Side-chain changes in a minibinder against a calcineurin-like phosphoesterase domain

Target, a calcineurin-like phosphoesterase domain-containing protein from Cyanobacteria bacterium SID2: MSLNHDFFVVDNNFDFTNYRDYFSISSDVFLHDDFMRYINDTLNWIPTLTTSSSELRQIKGLNLYGITVIDFNGAGKLYKIIDAWNNLLSESPKKVILTGDWTQEYDGEGNVIGNGYYERLEFDRDDLLKHMNGLKNYSNQIVQNHSGYILHLGI

Starting design, a 91-residue minibinder: DDDDDDRDIKRFIRKLKRILRNVKDAVKRIADDDDEEIDILEDMMIRLKYQFKKFLESNKNPENLEILRQTYPRVFKRLQKLIKEFAKKSQ

Here is the predicted structure of the unmutated complex.
Amino acid sequence: MSLNHDFFVVDNNFDFTNYRDYFSISSDVFLHDDFMRYINDTLNWIPTLTTSSSELRQIKGLNLYGITVIDFNGAGKLYKIIDAWNNLLSESPKKVILTGDWTQEYDGEGNVIGNGYYERLEFDRDDLLKHMNGLKNYSNQIVQNHSGYILHLGI
Amino acid sequence: DDDDDDRDIKRFIRKLKRILRNVKDAVKRIADDDDEEIDILEDMMIRLKYQFKKFLESNKNPENLEILRQTYPRVFKRLQKLIKEFAKKSQ
Repeated sequence: MSLNHDFFVVDNNFDFTNYRDYFSISSDVFLHDDFMRYINDTLNWIPTLTTSSSELRQIKGLNLYGITVIDFNGAGKLYKIIDAWNNLLSESPKKVILTGDWTQEYDGEGNVIGNGYYERLEFDRDDLLKHMNGLKNYSNQIVQNHSGYILHLGI
Repeated sequence: DDDDDDRDIKRFIRKLKRILRNVKDAVKRIADDDDEEIDILEDMMIRLKYQFKKFLESNKNPENLEILRQTYPRVFKRLQKLIKEFAKKSQ
């Protein structure tokens, strides 16, 4: 079981003061935090929005914690970036193995244990591609309709 | 598959510890006047609590759930303390 980023589509009439209502809703489209962090540098190329109150402000990329909003200005690029990763990962074996961050373990007193290691990130390929396709579909809805938003909730 | 479940639990706990460390550092750096950073941290705490609750609920083996609660009670206590500190600062 894992920490997921959740994605939702809302229409133009959505009241952003209510975005916290989505914190406890399971989305049909979600991606594990390990994967989101793995591709994060490419996500930082996407113009996006965020809020903590009622006003949206412009940022880049997807927040690893809290809310990101993707409107028409960013949805096309989100589609293209996710599609590129989808195509790359379709070439992998059924078990996707990626190299994550350098990790060092510590004992209860803060002393270093062992030599450290790189995290081994494992995903089921078909499940990962399914959710990436879901996100592409959400992105395409915004582009085709020229309206609405994707709400992205980090961990 | 028991091996997959063990790997998922260990990965989740490592990520939770990293998140709590980052939150502790962020709390130390927040000025009292920075309402937006406080809101972001409050959002992160609420969402993390929900995701952890779902994680515990999805682990239906009572022995594994009890071991998890016994092994990481300090993590939960620290999370609750941070949530209380955010509530005080946001008032």

The site combines the target's N-terminal residues (M1 to D6), its C-terminal residues (L153 to I155), the aromatics Y19, F23 and Y65, and charged groups including R20, D34, R57 and E119. The starting design lays its first two helices across this surface. All structures and outcomes here come from a structural model, and are plausible predictions that no experiment has checked. Each candidate is made from, and compared with, the best design so far, called the parent. Changes are always in the binder.

1. R47N replaces a helix 2 arginine that forms a salt bridge with target D6, hydrogen-bonds to the target backbone at N4, F23 and G154, and lies against L153 and I155. The candidate is predicted to bind far worse and is dropped. The model cannot place it on the target with confidence. Asparagine is short and neutral, so it probably can neither reach the same backbone groups nor pair with D6.

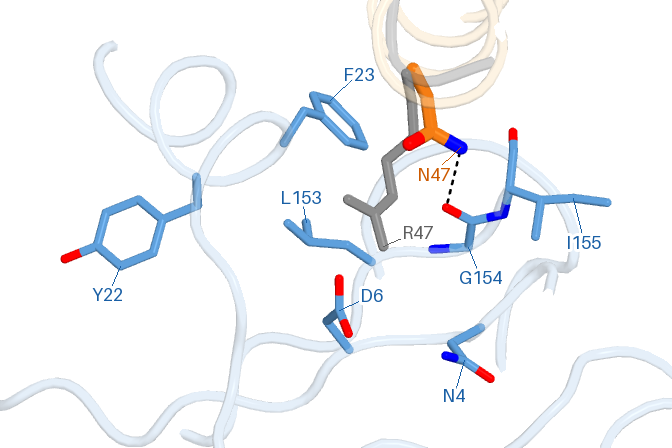
R47N near target N4, D6, F23 and G154, with the old side chain in gray, the new one in orange and target residues in blue. The close-ups each come from a single predicted structure, whose polar contacts are dashed; a bond that most other predictions lack is treated as absent in the text.

2. N22V, E36Q and R47N are made together. N22 grazes target Y65, E36 pairs with target R57, and R47 holds the contacts just described. The combination ranks far worse, and the parent stays. Again there is no reliable pose. R47N alone is enough to cause this, so little can be said of the other two changes except that they do not rescue it.

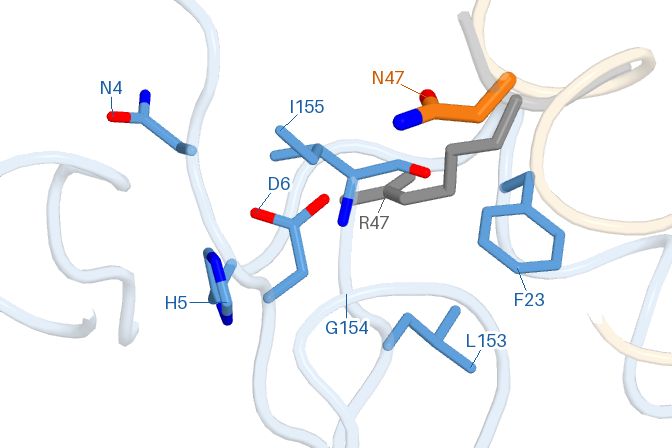
R47N beside target N4, H5, D6, F23 and G154.

3. I40L alters a helix 2 residue that has no consistent contact with the target. Predicted binding is improved, and the candidate becomes the parent. L40 rests against target Y65. Leucine branches one carbon farther from the backbone than isoleucine, which probably brings its methyl groups within reach of the ring. It also tends to suit a helix better.

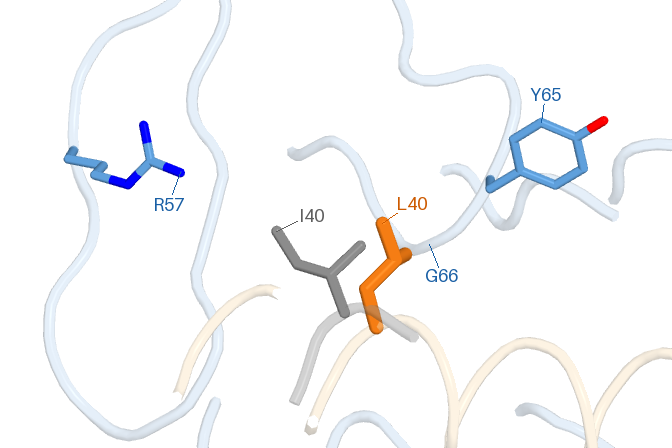
I40L with target R57, Y65 and G66.

4. R47N is applied to the parent carrying L40, where R47 still pairs with target D6, bonds to the backbone of N4, F23 and G154, and packs against F23 and L153. This candidate underperforms badly in silico and is discarded. No dependable pose emerges, so the added contact at Y65 apparently cannot make up for the arginine.

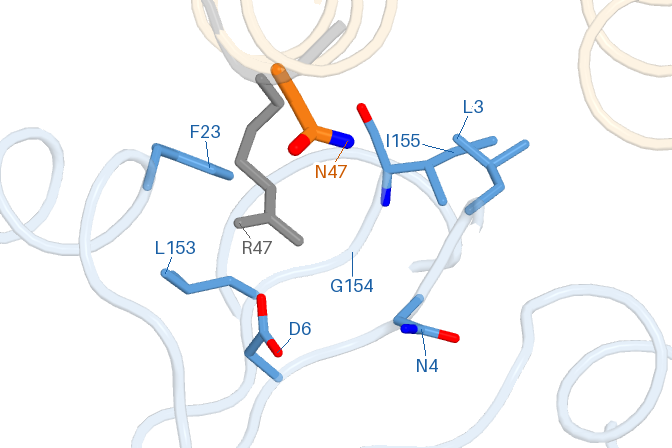
R47N among target L3, N4, D6, F23 and G154.

5. M44V shortens a helix 2 side chain that lies on target Y65. The candidate is far superior by the score and is carried forward. V44 touches both Y65 and target I155. On helix 1, K15 trades a salt bridge with target D33 for one with E119, R18 gains one with D34, and I19 moves from target I155 to L3. A compact hydrophobic residue may fit between Y65 and I155 better than a long, flexible methionine, letting both helices settle.

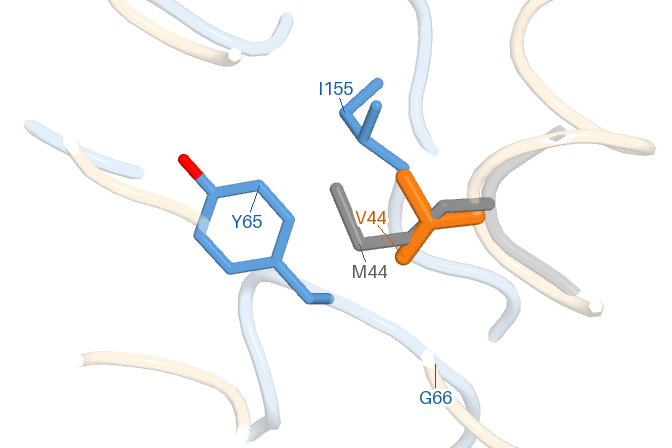
M44V next to target Y65, G66 and I155.

6. D1R reverses the charge of the binder's first residue, which makes no steady contact with the target. Predicted binding is unchanged, so D1 is kept. The arginine finds no partner either, and this end of the chain is probably too far from the site for its charge to matter.

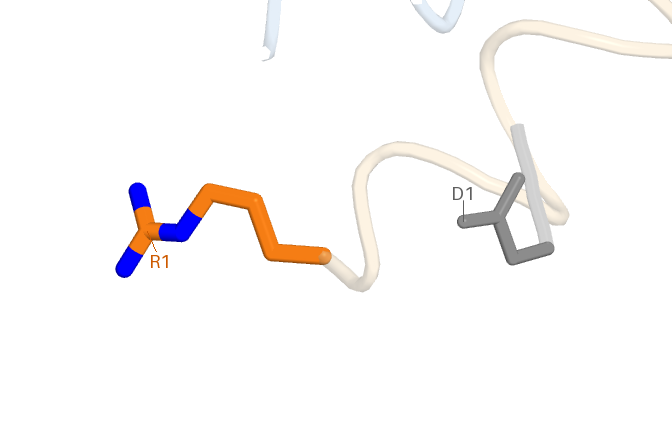
D1R, with the old binder laid onto the new pose and no target residue close enough to draw.

7. E36R reverses the charge of a helix 2 residue that pairs with target R57 and touches S52. The candidate ranks level with the parent and is not adopted. R36 hydrogen-bonds to target Y19 and T51 and packs against T51 and S52. Binder D39, E42 and I46 gain contacts with target R20, while binder D32 leaves R57. The new interactions seem to offset the lost salt bridge.

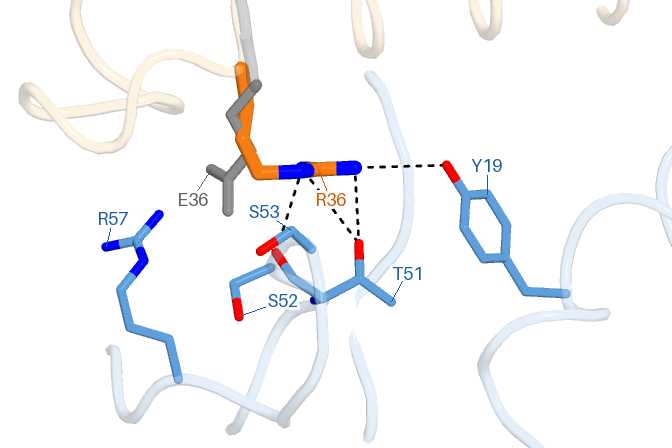
E36R with target Y19, T51, S52 and R57.

8. D1N, F12N and Q51N are combined. D1 is free of the target, F12 on helix 1 packs against target L3, and Q51 on helix 2 touches L3 and makes backbone hydrogen bonds with S2 and N4. Predicted binding is sharply reduced, and the parent is retained. N12 contacts target M1 instead of L3, and N51 only brushes M1 and S2. Binder I19 also leaves L3, and V44 leaves target I155. Loss of the nonpolar cover over L3 is a likely cause, although the changes are not tested separately.

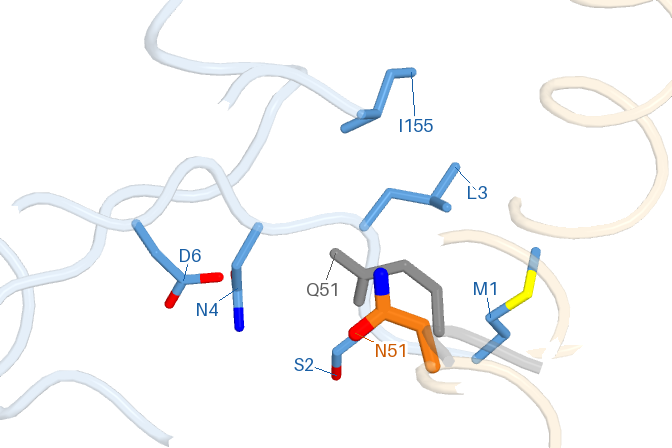
Q51N beside target M1, S2, L3 and N4.

9. D5L puts a hydrophobic residue at the start of helix 1, where the aspartate has no lasting target contact. The score does not separate candidate from parent, and D5 stays. L5 also remains clear of the target, so it presumably has nothing to bury itself against. A backbone hydrogen bond between binder Q51 and target S2 disappears without evident cost.

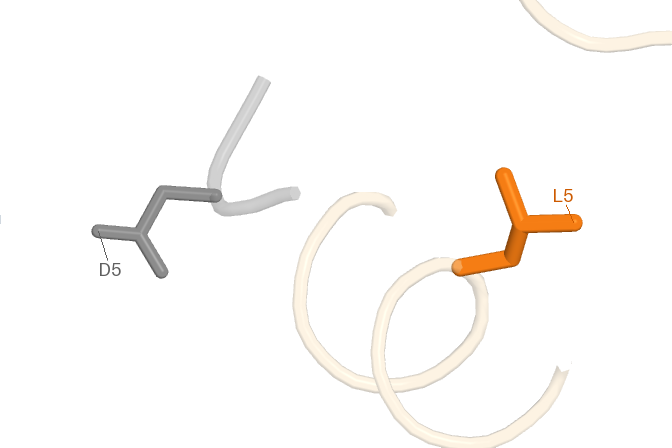
D5L, with the old binder superposed on the new pose and no target residue near enough to show.

10. E36H, Q51R and F55M all fall on helix 2. E36 contacts target S52 and R57, Q51 engages S2, L3 and N4, and F55 makes a backbone hydrogen bond with S2. The candidate performs much like the parent in silico and is set aside. H36 and M55 make only glancing contacts, but R51 keeps the packing on L3 and the bond to the N4 backbone, as a long side chain with hydrogen-bond donors can. Binder V44, R47 and L48 lose target I155, perhaps balanced by I19 reaching it and by D39 and E42 engaging target R20.

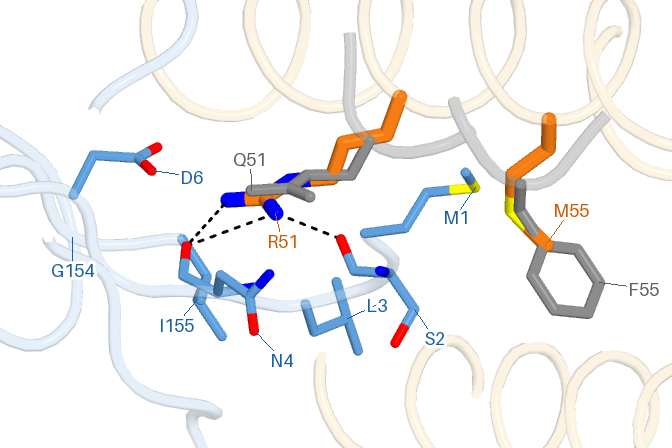
Q51R and F55M near target M1, S2, L3 and N4.

11. D39A trims a helix 2 aspartate that only skims target R20 and S52. The candidate is predicted to bind about as well as the parent, which stays. A39 skims the same residues, suggesting that the carboxylate contributes little in this parent despite the nearby arginine.

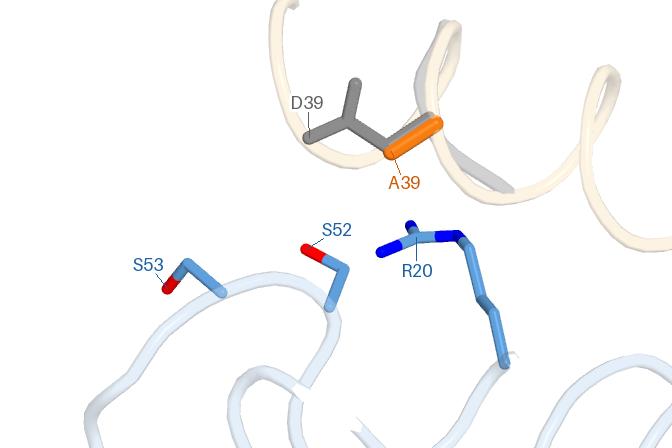
D39A with target R20, S52 and S53.

12. K17I, V44Y and Q51M are made together. K17 grazes target Y106, V44 sits against Y65 and I155, and Q51 bonds to S2 and N4 while touching L3. The result is far inferior by the score and is rejected. The binder shifts on the target. I17 has no steady contact, Y44 keeps Y65 but not I155, and M51 packs on L3 and I155 without the hydrogen bonds. Binder K15 and R18 lose their salt bridges with target E119. Tyrosine may be too bulky for position 44, and the methionine side chain cannot donate a hydrogen bond, so either change could be responsible.

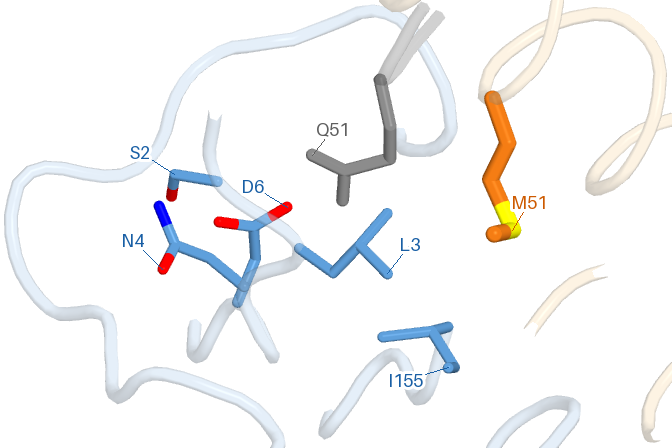
Q51M beside target S2, L3, N4 and I155.

13. D5M again replaces the helix 1 aspartate that lies away from the target. Predicted binding holds steady, and the change is not kept. Like leucine, methionine makes no regular contact here. The salt bridge between binder R18 and target D34 lapses, apparently with little effect.

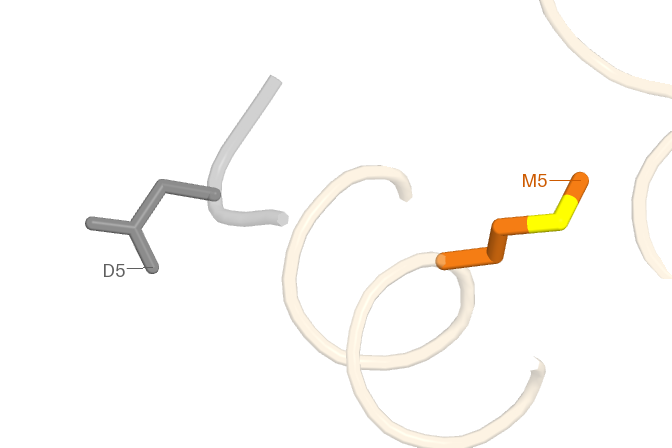
D5M, with the old binder overlaid on the new pose and no target residue within drawing range.

14. D43N removes the charge from a helix 2 residue that pairs with target R20, hydrogen-bonds to Y19 and packs against Y19 and F23. It ranks about the same, leaving the parent in place. N43 preserves the packing and hydrogen-bonds to both Y19 and R20, while binder E42 takes up a salt bridge with R20. Shape and hydrogen bonding seem to matter more than charge at this position.

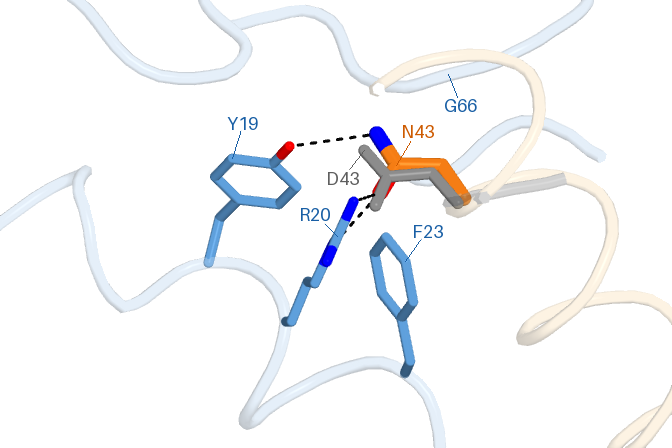
D43N among target Y19, R20, F23 and G66.

15. I9V, I46E and F55N are introduced together. I9 on helix 1 has no stable target contact, I46 lies on target F23, and F55 makes a backbone hydrogen bond with S2. The candidate outperforms the parent in silico and replaces it, with all three changes. V9 touches target M1, E46 still lies on F23, and N55 packs against M1 and S2 and bonds to the S2 backbone. Binder L68 on helix 3 also reaches M1, and D39 gains a hydrogen bond to target S53, although Y50 loses its bond to S26. A closer hold on the target's N-terminus may explain the gain, which cannot be assigned to any one change.

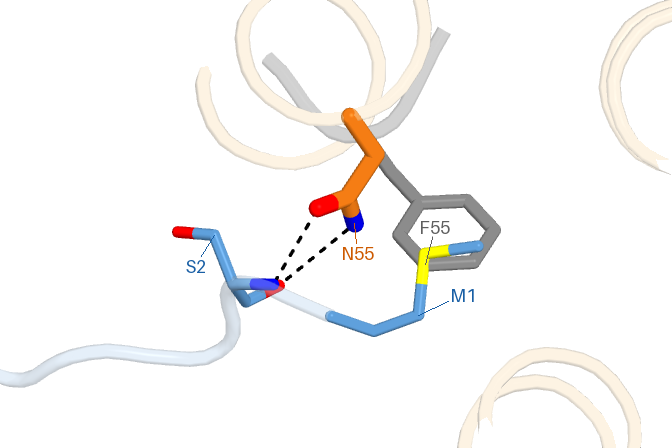
F55N next to target M1 and S2.

16. D39I, R47H and N55M alter helix 2. D39 hydrogen-bonds to target S53, R47 engages N4, D6, F23 and L153 to I155, and N55 holds M1 and S2. The candidate ranks far below the parent and is dropped. I39 touches S52 and M55 touches S2, while H47 retains only the G154 backbone bond and the I155 contact. Binder V9 and F12 lose target M1. Because alanine at 39 and methionine at 55 are tolerated in an earlier parent, the shorter, mostly neutral histidine is the leading suspect, though it is not isolated.

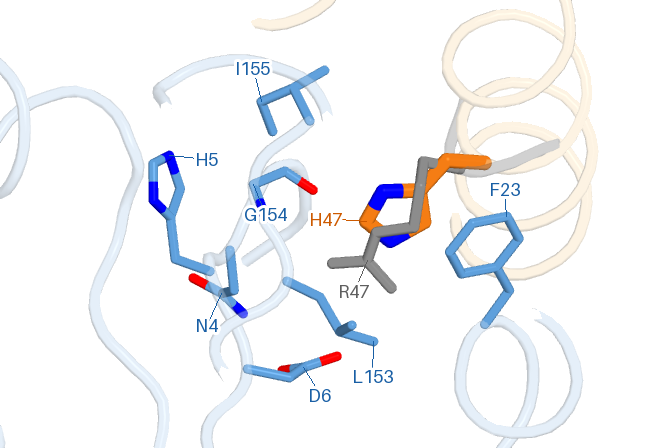
R47H with target N4, D6, F23, G154 and I155.

17. F12Q, L40I and L48E change three hydrophobic residues. F12 covers target M1 and L3, L40 now only grazes Y65 and G66, and L48 rests on I155. Predicted binding is greatly reduced, so none of the changes is kept. The model finds no trustworthy pose. Isoleucine at 40 is compatible with a pose in the starting design, so the likelier causes are the polar glutamine against L3 and the charged glutamate against I155.

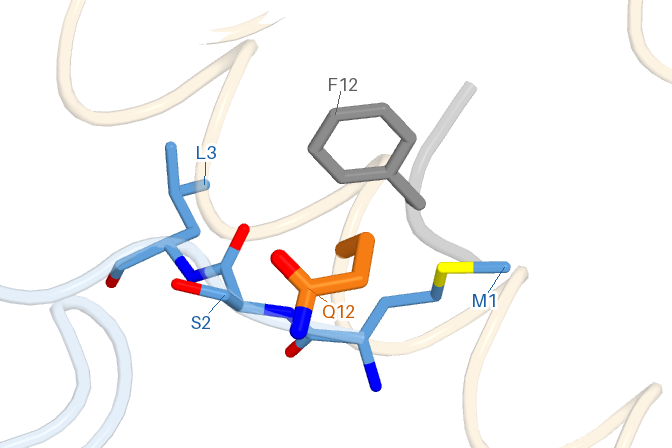
F12Q near target M1, S2 and L3, with the candidate laid onto the parent's pose.

18. K15R, Q51N and K60E are combined. K15 pairs with target D34 and E119 and touches L3 and H32, Q51 hydrogen-bonds to S2 and the backbone of L3 and N4, and the loop residue K60 has no steady contact. The candidate is neither superior nor inferior by the score, and the parent stands. R15 keeps both salt bridges, and E60 stays off the target. N51 retains the glutamine's hydrogen bonds, unlike in candidate 8. That points to F12N as the greater problem there, although this parent's closer hold on the target's N-terminus may also help the shorter amide.

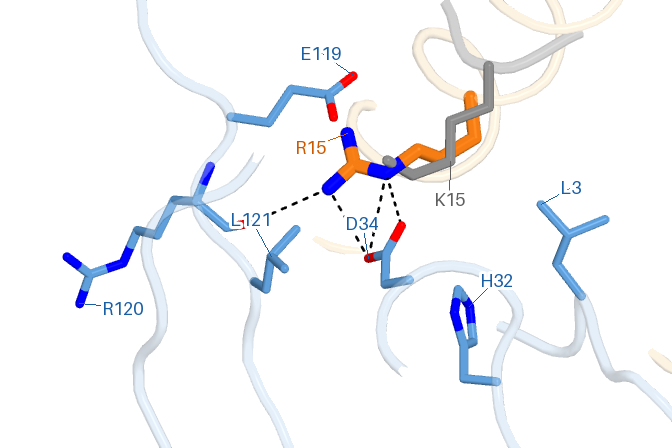
K15R among target L3, H32, D34 and E119.

The best design overall is candidate 15, which carries I9V, I40L, M44V, I46E and F55N. It is predicted to bind far better than the starting design, and its interface is modelled with confidence.

Final design: DDDDDDRDVKRFIRKLKRILRNVKDAVKRIADDDDEEIDLLEDVMERLKYQFKKNLESNKNPENLEILRQTYPRVFKRLQKLIKEFAKKSQ

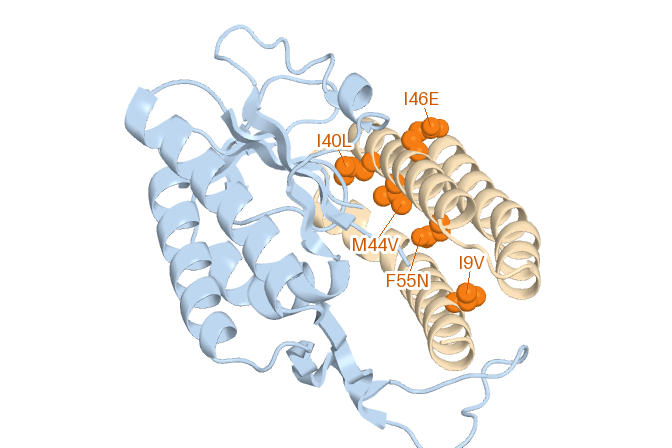
The final complex, with the target in pale blue, the binder in pale orange and the side chains that differ from the start as orange spheres.

Above all, the predictions favor arginine at binder position 47, where it pairs with target D6 and bonds to the backbone of N4 and G154. Every candidate that replaces it ranks far worse. They also favor a hydrophobic face against target Y65 and I155, with compact valine at 44, leucine at 40 and the original L48. At the target's N-terminus, the preferred arrangement has phenylalanine at 12 over M1 and L3, and a hydrogen-bond donor at 51 for the N4 backbone. V9 and N55 add contacts there, but are supported only as a set with E46.

Around this core, lysine or arginine at 15 suits target D34 and E119, and aspartate or asparagine at 43 suits Y19 and R20. Positions 1, 5, 36 and 39 tolerate the single changes tried but gain nothing from them. The clearest thing to avoid is a shorter, neutral residue at 47. Polar residues at 12 or 48, a bulky ring at 44 and a nonpolar residue at 51 also appear disfavored, although that evidence comes only from combined changes.